# Designing a minibinder against MinC

The surface this binder covers on MinC, a probable septum site-determining protein from bacteria, is mostly strands and their connecting loops, with a helical patch alongside. Leucines and aromatic rings lie among charged side chains. The binder has 69 residues arranged in three helices.

Target sequence: MIADRQACFQLKASFFPCTILQISHYDLNQLEQQLFATIQRAPNFFLGSPVIIDLEKIKDLTTVDFSQLKKVLINSSLVPMGIRNGSEKQHIAAVSAGLPVVTIGKNSKETTQPTTEPEKQVAQPSTPGSKLVTTPIRSGMQIYAKDADLIVLAPVSVGAELLADGHIHVYGPLRGRALAGVRGNKDARIFCQKLDAELVSIAGYYLVKEELQNDADGGMMQIYLENEEVKLTKCGR

Starting binder sequence: NDMRDNLRALMRQWYENMRRRGFSDDEIEQVRAVAKQFLGSEDEDVFAEVDLFFMRAILSLREERRRRQ

Modelled complex:
């Protein structure tokens, strides 16, 4: 039907990476000055950037002028998309000023979920371990294995991001980005069945796609650090 | 403290690796101007945030170079 073919739009759900702007001190004049200085030093990163405002450090404030905060960011050439981690009162005020509340995404490991003090010993090695992922990791997803190795039994798409404090194992094609040894563990390694990554990193030492030689023979590849250089070799031979 | 010193060491590794890849002093300073903010964090997950930041910055600068060719 012709009317059925004239749809003007389609709604789709997706993951969208945004810059997080965490406010440490609520002083709009200082914020504006510091944003201006920061953007002038790095315009390629910030001009027109979508930003989520993180209120965690100022959650206890009873009065935040979200309309003015929004203006400061817009005047600094940022695009304020919403807020997170505020108080209930802050969330209500932000919504009234046109800043929606952004809930924490489903990319696993929350970076700052406070719990009781015993959570600090979750790094205790009763199960020092590995985080196992058996489903495909799609573009826009981030998986972080804190204090652990990451084991992926599925393809990793372009635009996916894998991080681990320890080793990363990808039993499948690695097309995204993988950062092992996040806390500076130079002994960490990345293993994959097909190395087609955008970037790989061991403890801050990296190679980009143009430096990665895809092996037409196949077989398991390992990526590791030797003498501050990232090396690629085949496993199991 | 030890965490902040380890964070500085991680960031120095990233800057040096960028320099070895031929990023200009101006490009590295742009990244450094933003990355300094991580030194004020007390969040133990800051190391992952730093790695993500540098990875994204490097990819962005590399893409910009490619468009100029």
């Amino acid at each position: 039907m012709i009317a059925d073919r004239q749809a003007c739009f389609q709604l789709k759900a997706s993951f969208f990476p945004c810059t997080i702007l965490q406010i440490s001190h609520y002083d709009l004049n200082q914020l504006e000055q510091q944003l201006f200085a920061t953007i002038q030093r790095a315009p390629n990163f910030f001009l027109g950037s979508p930003v989520i405002i993180d209120l965690e450090k100022i959650k206890d404030l009873t009065t935040v002028d979200f309309s003015q905060l929004k203006k400061v960011l817009i005047n600094s050439s940022l695009v304020p998309m919403g807020i997170r981690n505020g108080s209930e009162k802050q969330h209500i005020a932000a919504v009234s000023a046109g800043l929606p509340v952004v809930t924490i995404g489903k990319n696993s490991k929350e970076t700052t979920q406070p719990t009781t003090e015993p959570e600090k010993q979750v790094a205790q090695p009763s199960t020092p371990g590995s985080k196992l992922v058996t489903t495909p990791i799609r573009s826009g997803m981030q998986i972080y294995a804190k204090d652990a190795d990451l084991i992926v039994l599925a393809p990793v798409s372009v635009g996916a991001e894998l991080l681990a404090d320890g080793h990363i194992h990808v039993y499948g094609p690695l097309r995204g980005r993988a950062l092992a040894g996040v806390r500076g563990n130079k002994d960490a390694r990345i293993f994959c069945q097909k190395l087609d990554a955008e970037l790989v990193s061991i403890a801050g030492y990296y190679l980009v796609k143009e430096e990665l030689q895809n092996d037409a023979d196949g077989g398991m590849m390992q990526i590791y650090l030797e003498n501050e250089e990232v090396k690629l070799t085949k496993c199991g031979r | 403290n030890d965490m902040r010193d380890n964070l500085r060491a991680l960031m120095r590794q990233w800057y040096e690796n960028m320099r070895r890849r031929g990023f200009s002093d101006d490009e590295i300073e742009q990244v450094r101007a933003v990355a300094k903010q991580f030194l004020g964090s007390e969040d133990e997950d800051v190391f992952a945030e730093v790695d993500l930041f540098f990875m994204r910055a490097i990819l962005s600068l590399r893409e910009e170079r490619r468009r100029r060719q």

All structures and shifts in binding described here are computed, and none has been checked by measurement. Each mutant is made from the best design so far and compared with it.

1. The predicted effect of S60Y on binding is negligible. In helix 3, the binder's Ser60 only grazes the target's Phe45, whereas tyrosine rests against both Phe45 and Asn44 of the target and hydrogen-bonds to the latter. The added contact brings no clear benefit, so serine stays.

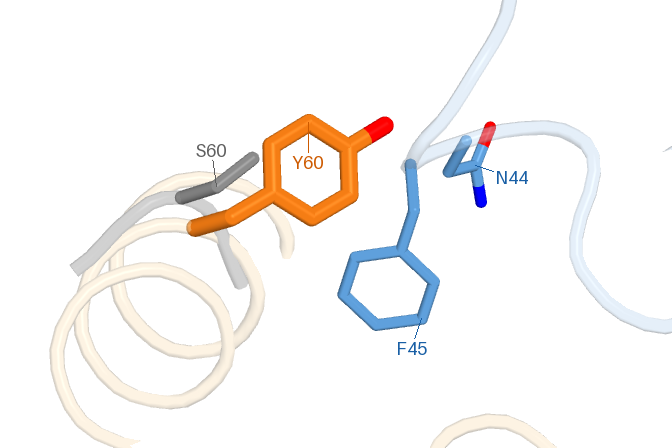
S60Y beside the target's Asn44 and Phe45, with the old side chain in gray, the new one in orange and target residues in blue. Each close-up shows one of several predicted models, with close polar atoms joined by dashes; the text counts only contacts that most of the models share.

2. The N6E mutant is predicted to bind more strongly than the starting design. The binder's Asn6, in helix 1, has no lasting contact with the target, but the longer, negative glutamate lies against the target's Arg183 and forms a salt bridge. The binder's Arg20 also pairs with the target's Glu228. These charge pairs plausibly outweigh losses elsewhere, including a backbone hydrogen bond to Arg183. The change is kept.

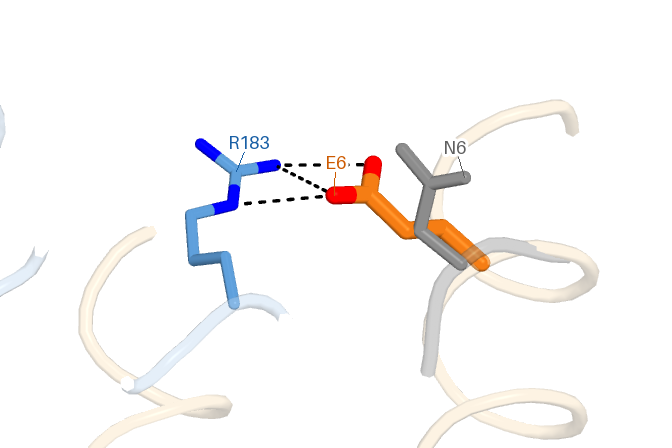
N6E beside the target's Arg183.

3. With D45N, the modelled interface is likely better than that of the best design so far. The binder's Asp45, in the loop before helix 3, forms a salt bridge with the target's Lys146. Neutral asparagine gives this up and leans on the target's Tyr144, while the backbone of the binder's Glu44 hydrogen-bonds to Lys146. The loop may sit better this way, and the change is carried forward.

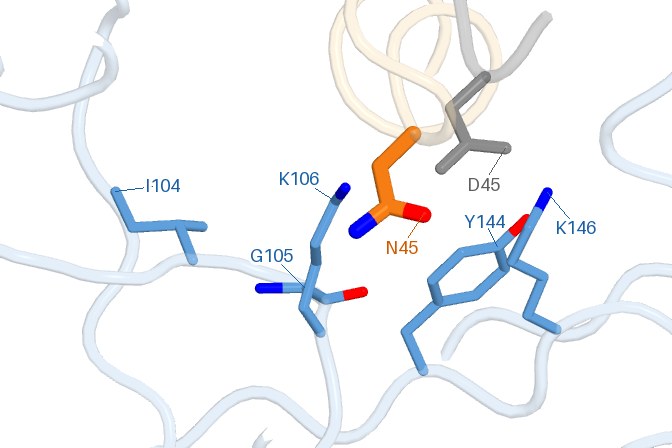
D45N with nearby target residues, including Tyr144 and Lys146.

4. The L59F mutant has far lower predicted affinity than the best design so far. The binder's Leu59, in helix 3, sits against the target's Arg177 and Leu199. Phenylalanine keeps both and reaches the target's Glu198, so the contacts alone do not explain the drop. The rigid ring may simply fit poorly, and leucine stays.

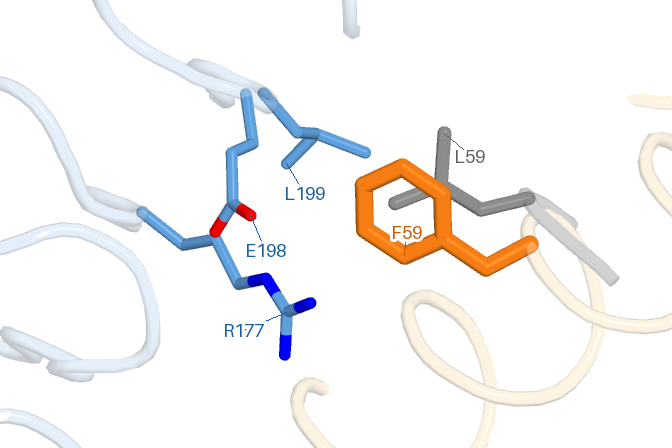
L59F among the target's Arg177, Glu198 and Leu199.

5. In the modelled complex, L59Y binds far less favorably than the best design so far. Tyrosine touches the target's Glu198 and Leu199 and hydrogen-bonds to the Glu198 backbone, but leaves Arg177. Elsewhere, the binder's Trp14 loses the target's Leu179, and the binder's Lys36 approaches the similarly positive Arg41 of the target. A ring here seems to unsettle the wider interface, and the change is dropped.

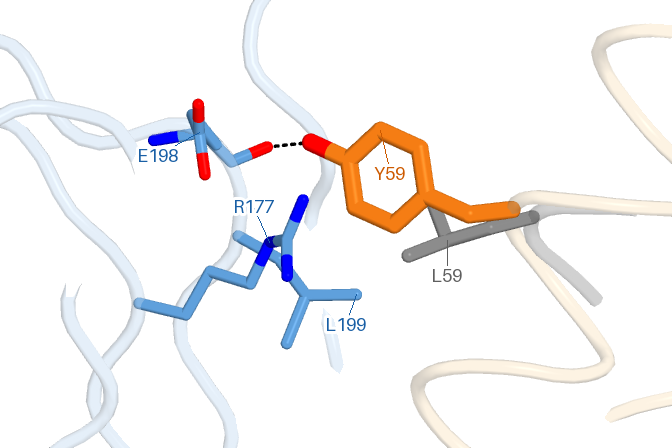
L59Y among the target's Arg177, Glu198 and Leu199.

6. Were the binder to take on A57L, the expected result would be weaker binding. Its Ala57, in helix 3, rests on the target's Phe45, while the larger leucine finds no stable partner. The salt bridge from the binder's Arg20 to the target's Glu228 also disappears, suggesting that the binder shifts. Alanine is retained.

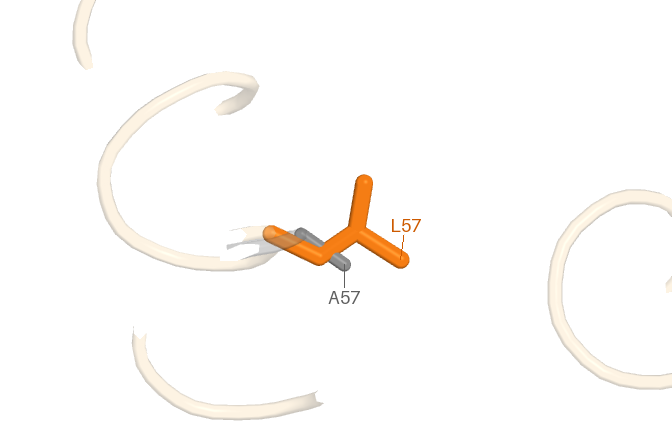
A57L, with the old binder laid onto the new pose and no target residue near enough to draw.

7. The predicted effect of N17S is better engagement of the target. In helix 1, serine preserves asparagine's hydrogen bond to the backbone of the target's Gly204, but lies against the target's Tyr206 instead of Tyr205. The binder's Gln13, Trp14 and Arg20 gain contacts with the target's Gly204, Ser201 and Glu228 backbone, respectively. The smaller side chain may let the helix settle closer, and the change is kept.

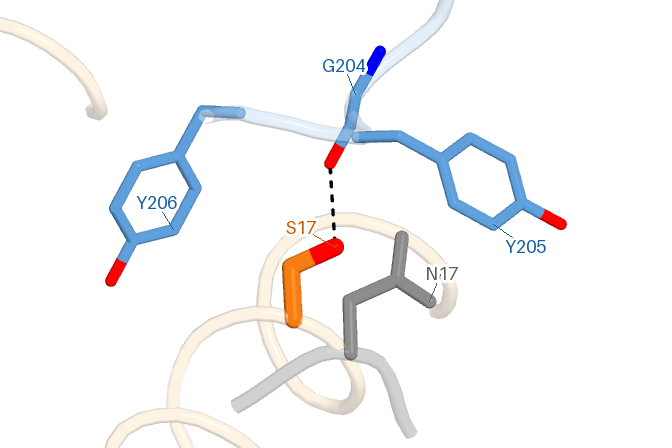
N17S beside the target's Gly204, Tyr205 and Tyr206.

8. The R21Q+R56E mutant is predicted to bind about as strongly as the best design so far. In helix 1, the binder's Gln21 keeps arginine's contacts with the target's Tyr206, while a hydrogen bond replaces the salt bridge to the target's Glu211. In helix 3, reversing the charge at position 56 trades a salt bridge with the target's Glu161 for one with its Arg177, leaving Glu161 near a like charge. Gains and losses may cancel, and neither change is adopted.

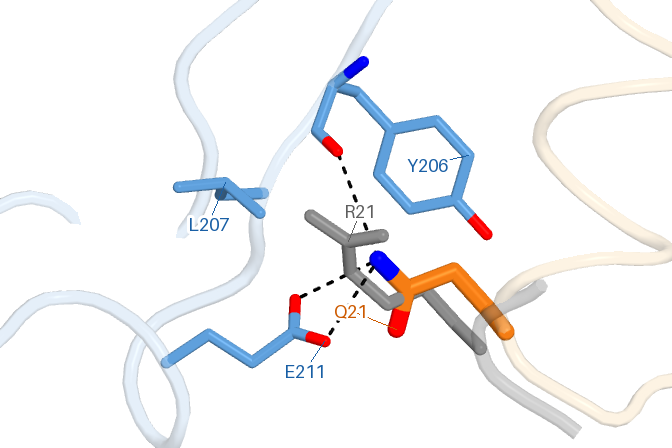
R21Q beside the target's Tyr206, Leu207 and Glu211.

9. With M3Q+L59R, the modelled interface is likely far worse than that of the best design so far. In helix 1, the binder's Met3 only brushes the target's Arg183, and glutamine holds no contact. The binder's Arg59 forms a salt bridge with the target's Glu198, but loses Leu199 and brings positive charge close to Arg177. Position 59 is the likelier cause, although the pair does not isolate it. Both changes are dropped.

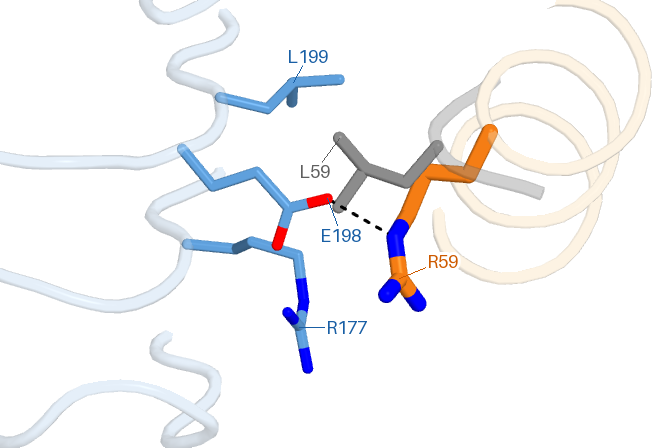
L59R among the target's Arg177, Glu198 and Leu199.

10. The R56I mutant has far lower predicted affinity than the best design so far. The binder's Arg56 touches the target's Pro17 and forms a salt bridge with its Glu161. The mutant cannot be placed reliably on the target, so its contacts are unknown. Since glutamate is tolerated here alongside R21Q, the trouble may be a branched, nonpolar side chain in charged surroundings. Arginine stays.

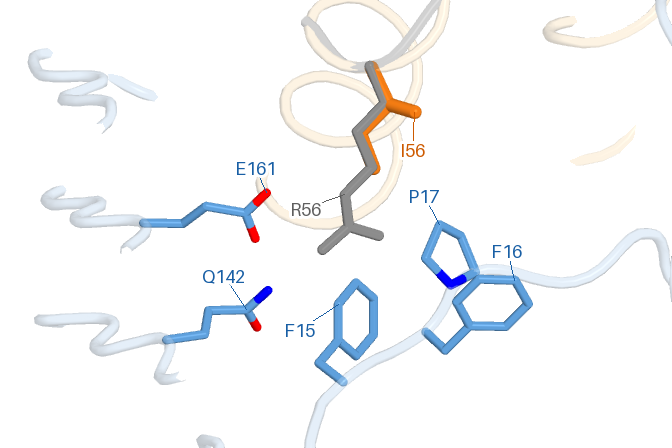
R56I laid onto the earlier design's pose, with target residues including Pro17, Gln142 and Glu161.

11. In the modelled complex, Q13N+D51N binds more favorably than the best design so far. In helix 1, the binder's Asn13 keeps glutamine's contacts with the target's Gly204 and Tyr205 and adds a hydrogen bond to the Ala203 backbone. In helix 3, the binder's Asn51 stays against the target's Leu179 and Val182, and its amide can donate a hydrogen bond to the Val182 backbone, which charged aspartate cannot. The binder's Leu10 also reaches Ala203, and its Glu16 bonds to Tyr205. The credit cannot be divided, and both changes are carried forward.

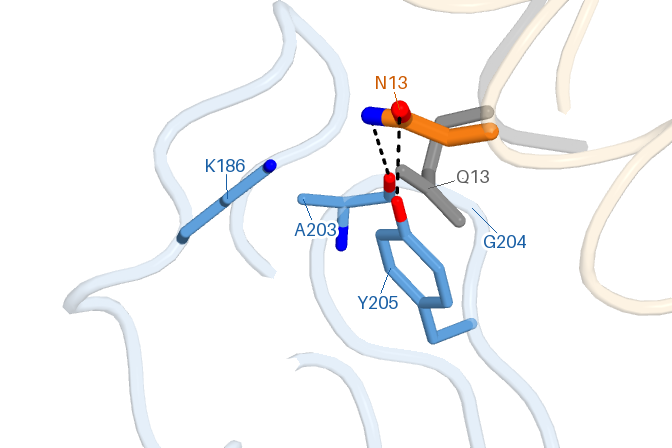
Q13N beside the target's Lys186, Ala203, Gly204 and Tyr205.

12. Were the binder to take on M55Q, little change in binding would be expected. Its Met55, in helix 3, lies across the target's Glu161, Arg177, Leu179 and Leu199. Glutamine still touches the leucines and hydrogen-bonds to the charged pair, while helix 1 loses some contact. This mixed patch appears to accept either side chain, and methionine stays.

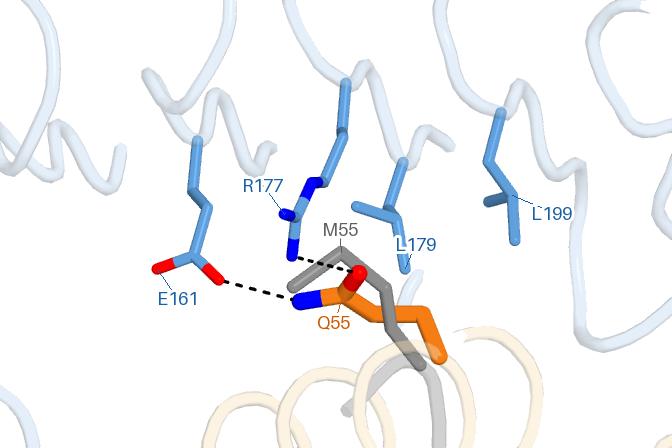
M55Q among the target's Glu161, Arg177, Leu179 and Leu199.

13. Tried again on the updated binder, A57L leaves predicted binding comparable to that of the best design so far. This time leucine rests on the target's Phe45, as alanine does. The intervening changes may help accommodate it, but the extra bulk brings no evident gain and is not kept.

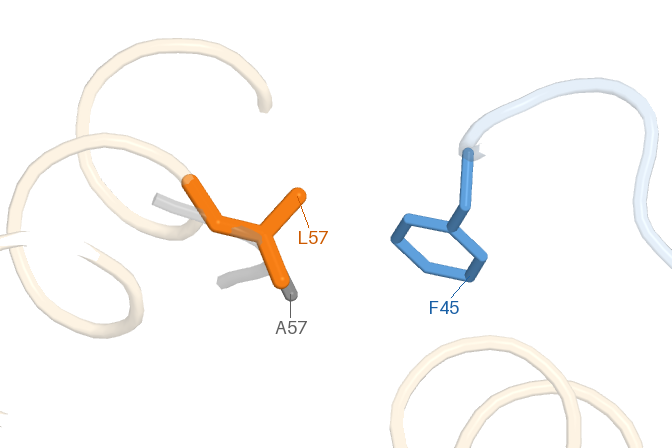
A57L beside the target's Phe45.

14. The N51K mutant is predicted to bind far less strongly than the best design so far. Lysine keeps the hydrogen bond to the target's Val182 backbone, but leaves Leu179 for Gly204. Meanwhile, the binder's Leu10 and Asn13 lose their hold on the target's loop at Ala203 and Gly204. The long, charged side chain probably crowds helix 1 away, and asparagine stays.

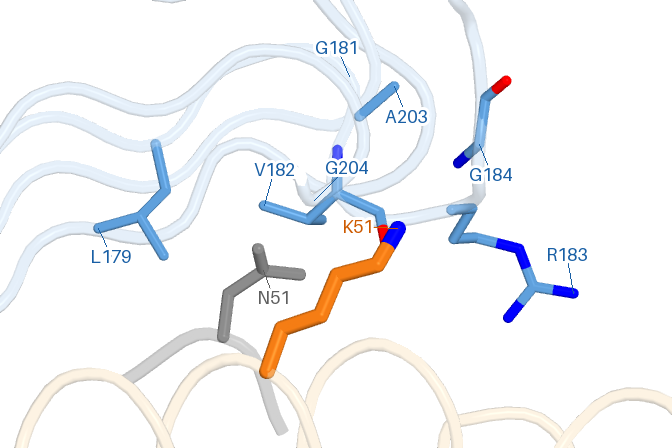
N51K with target residues including Leu179, Val182, Ala203 and Gly204.

15. With L10D+A33T, the modelled interface is likely far worse than that of the best design so far. In helix 1, the binder's Asp10 loses leucine's contact with the target's Ala203 and only skims Val182 and Gly184. In helix 2, the binder's Thr33 touches and hydrogen-bonds to the target's Arg41, where alanine has no stable contact. Replacing nonpolar packing with a charge is a plausible cause, though neither change is tested alone. Both are dropped.

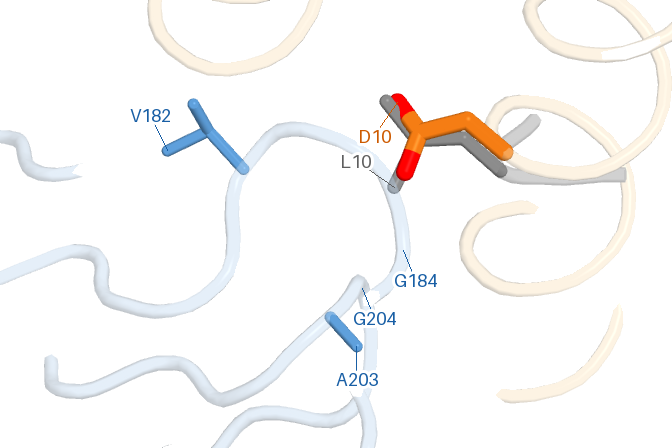
L10D near the target's Val182, Gly184, Ala203 and Gly204.

The best design overall is mutant 11, which carries N6E+Q13N+N17S+D45N+D51N. It is predicted to bind far better than the starting design, and its interface is modelled with confidence.

Final binder sequence: NDMRDELRALMRNWYESMRRRGFSDDEIEQVRAVAKQFLGSEDENVFAEVNLFFMRAILSLREERRRRQ

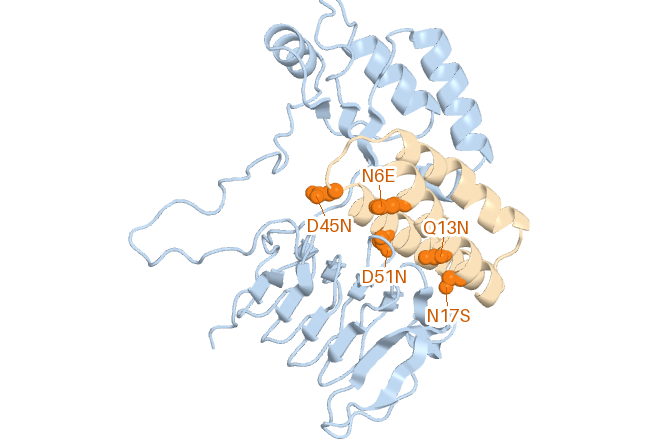
The final complex, with the target in pale blue, the binder in pale orange and side chains that differ from the start as orange spheres.

The predictions favor a binder that holds MinC mainly through helices 1 and 3. Its Leu10, Trp14, Leu52, Met55 and Ile58 supply nonpolar packing around the target's Leu163, Leu179, Leu199, Ala203 and Tyr206. The binder's Val31, Val34, Ala57 and Leu61 cover the target's Phe45 and Phe46.

Around this packing, the models favor compact, neutral polar residues on the binder: serine at 17, asparagine at 45, and asparagines at 13 and 51, tested together, that bond to the target's loop backbones. Glutamate at 6 suits the target's Arg183, while the binder's arginines at 20, 21, 56, 62 and 66 pair with target glutamates.

The predictions argue for keeping leucine at binder position 59 and against aromatic rings there, isoleucine at 56 and lysine at 51. Arginine at 59 and aspartate at 10 also look unfavorable, though each appears only in a paired change. Extra bulk at 57 or 60 brings no predicted gain, so a new contact is best judged together with what happens across the rest of the interface.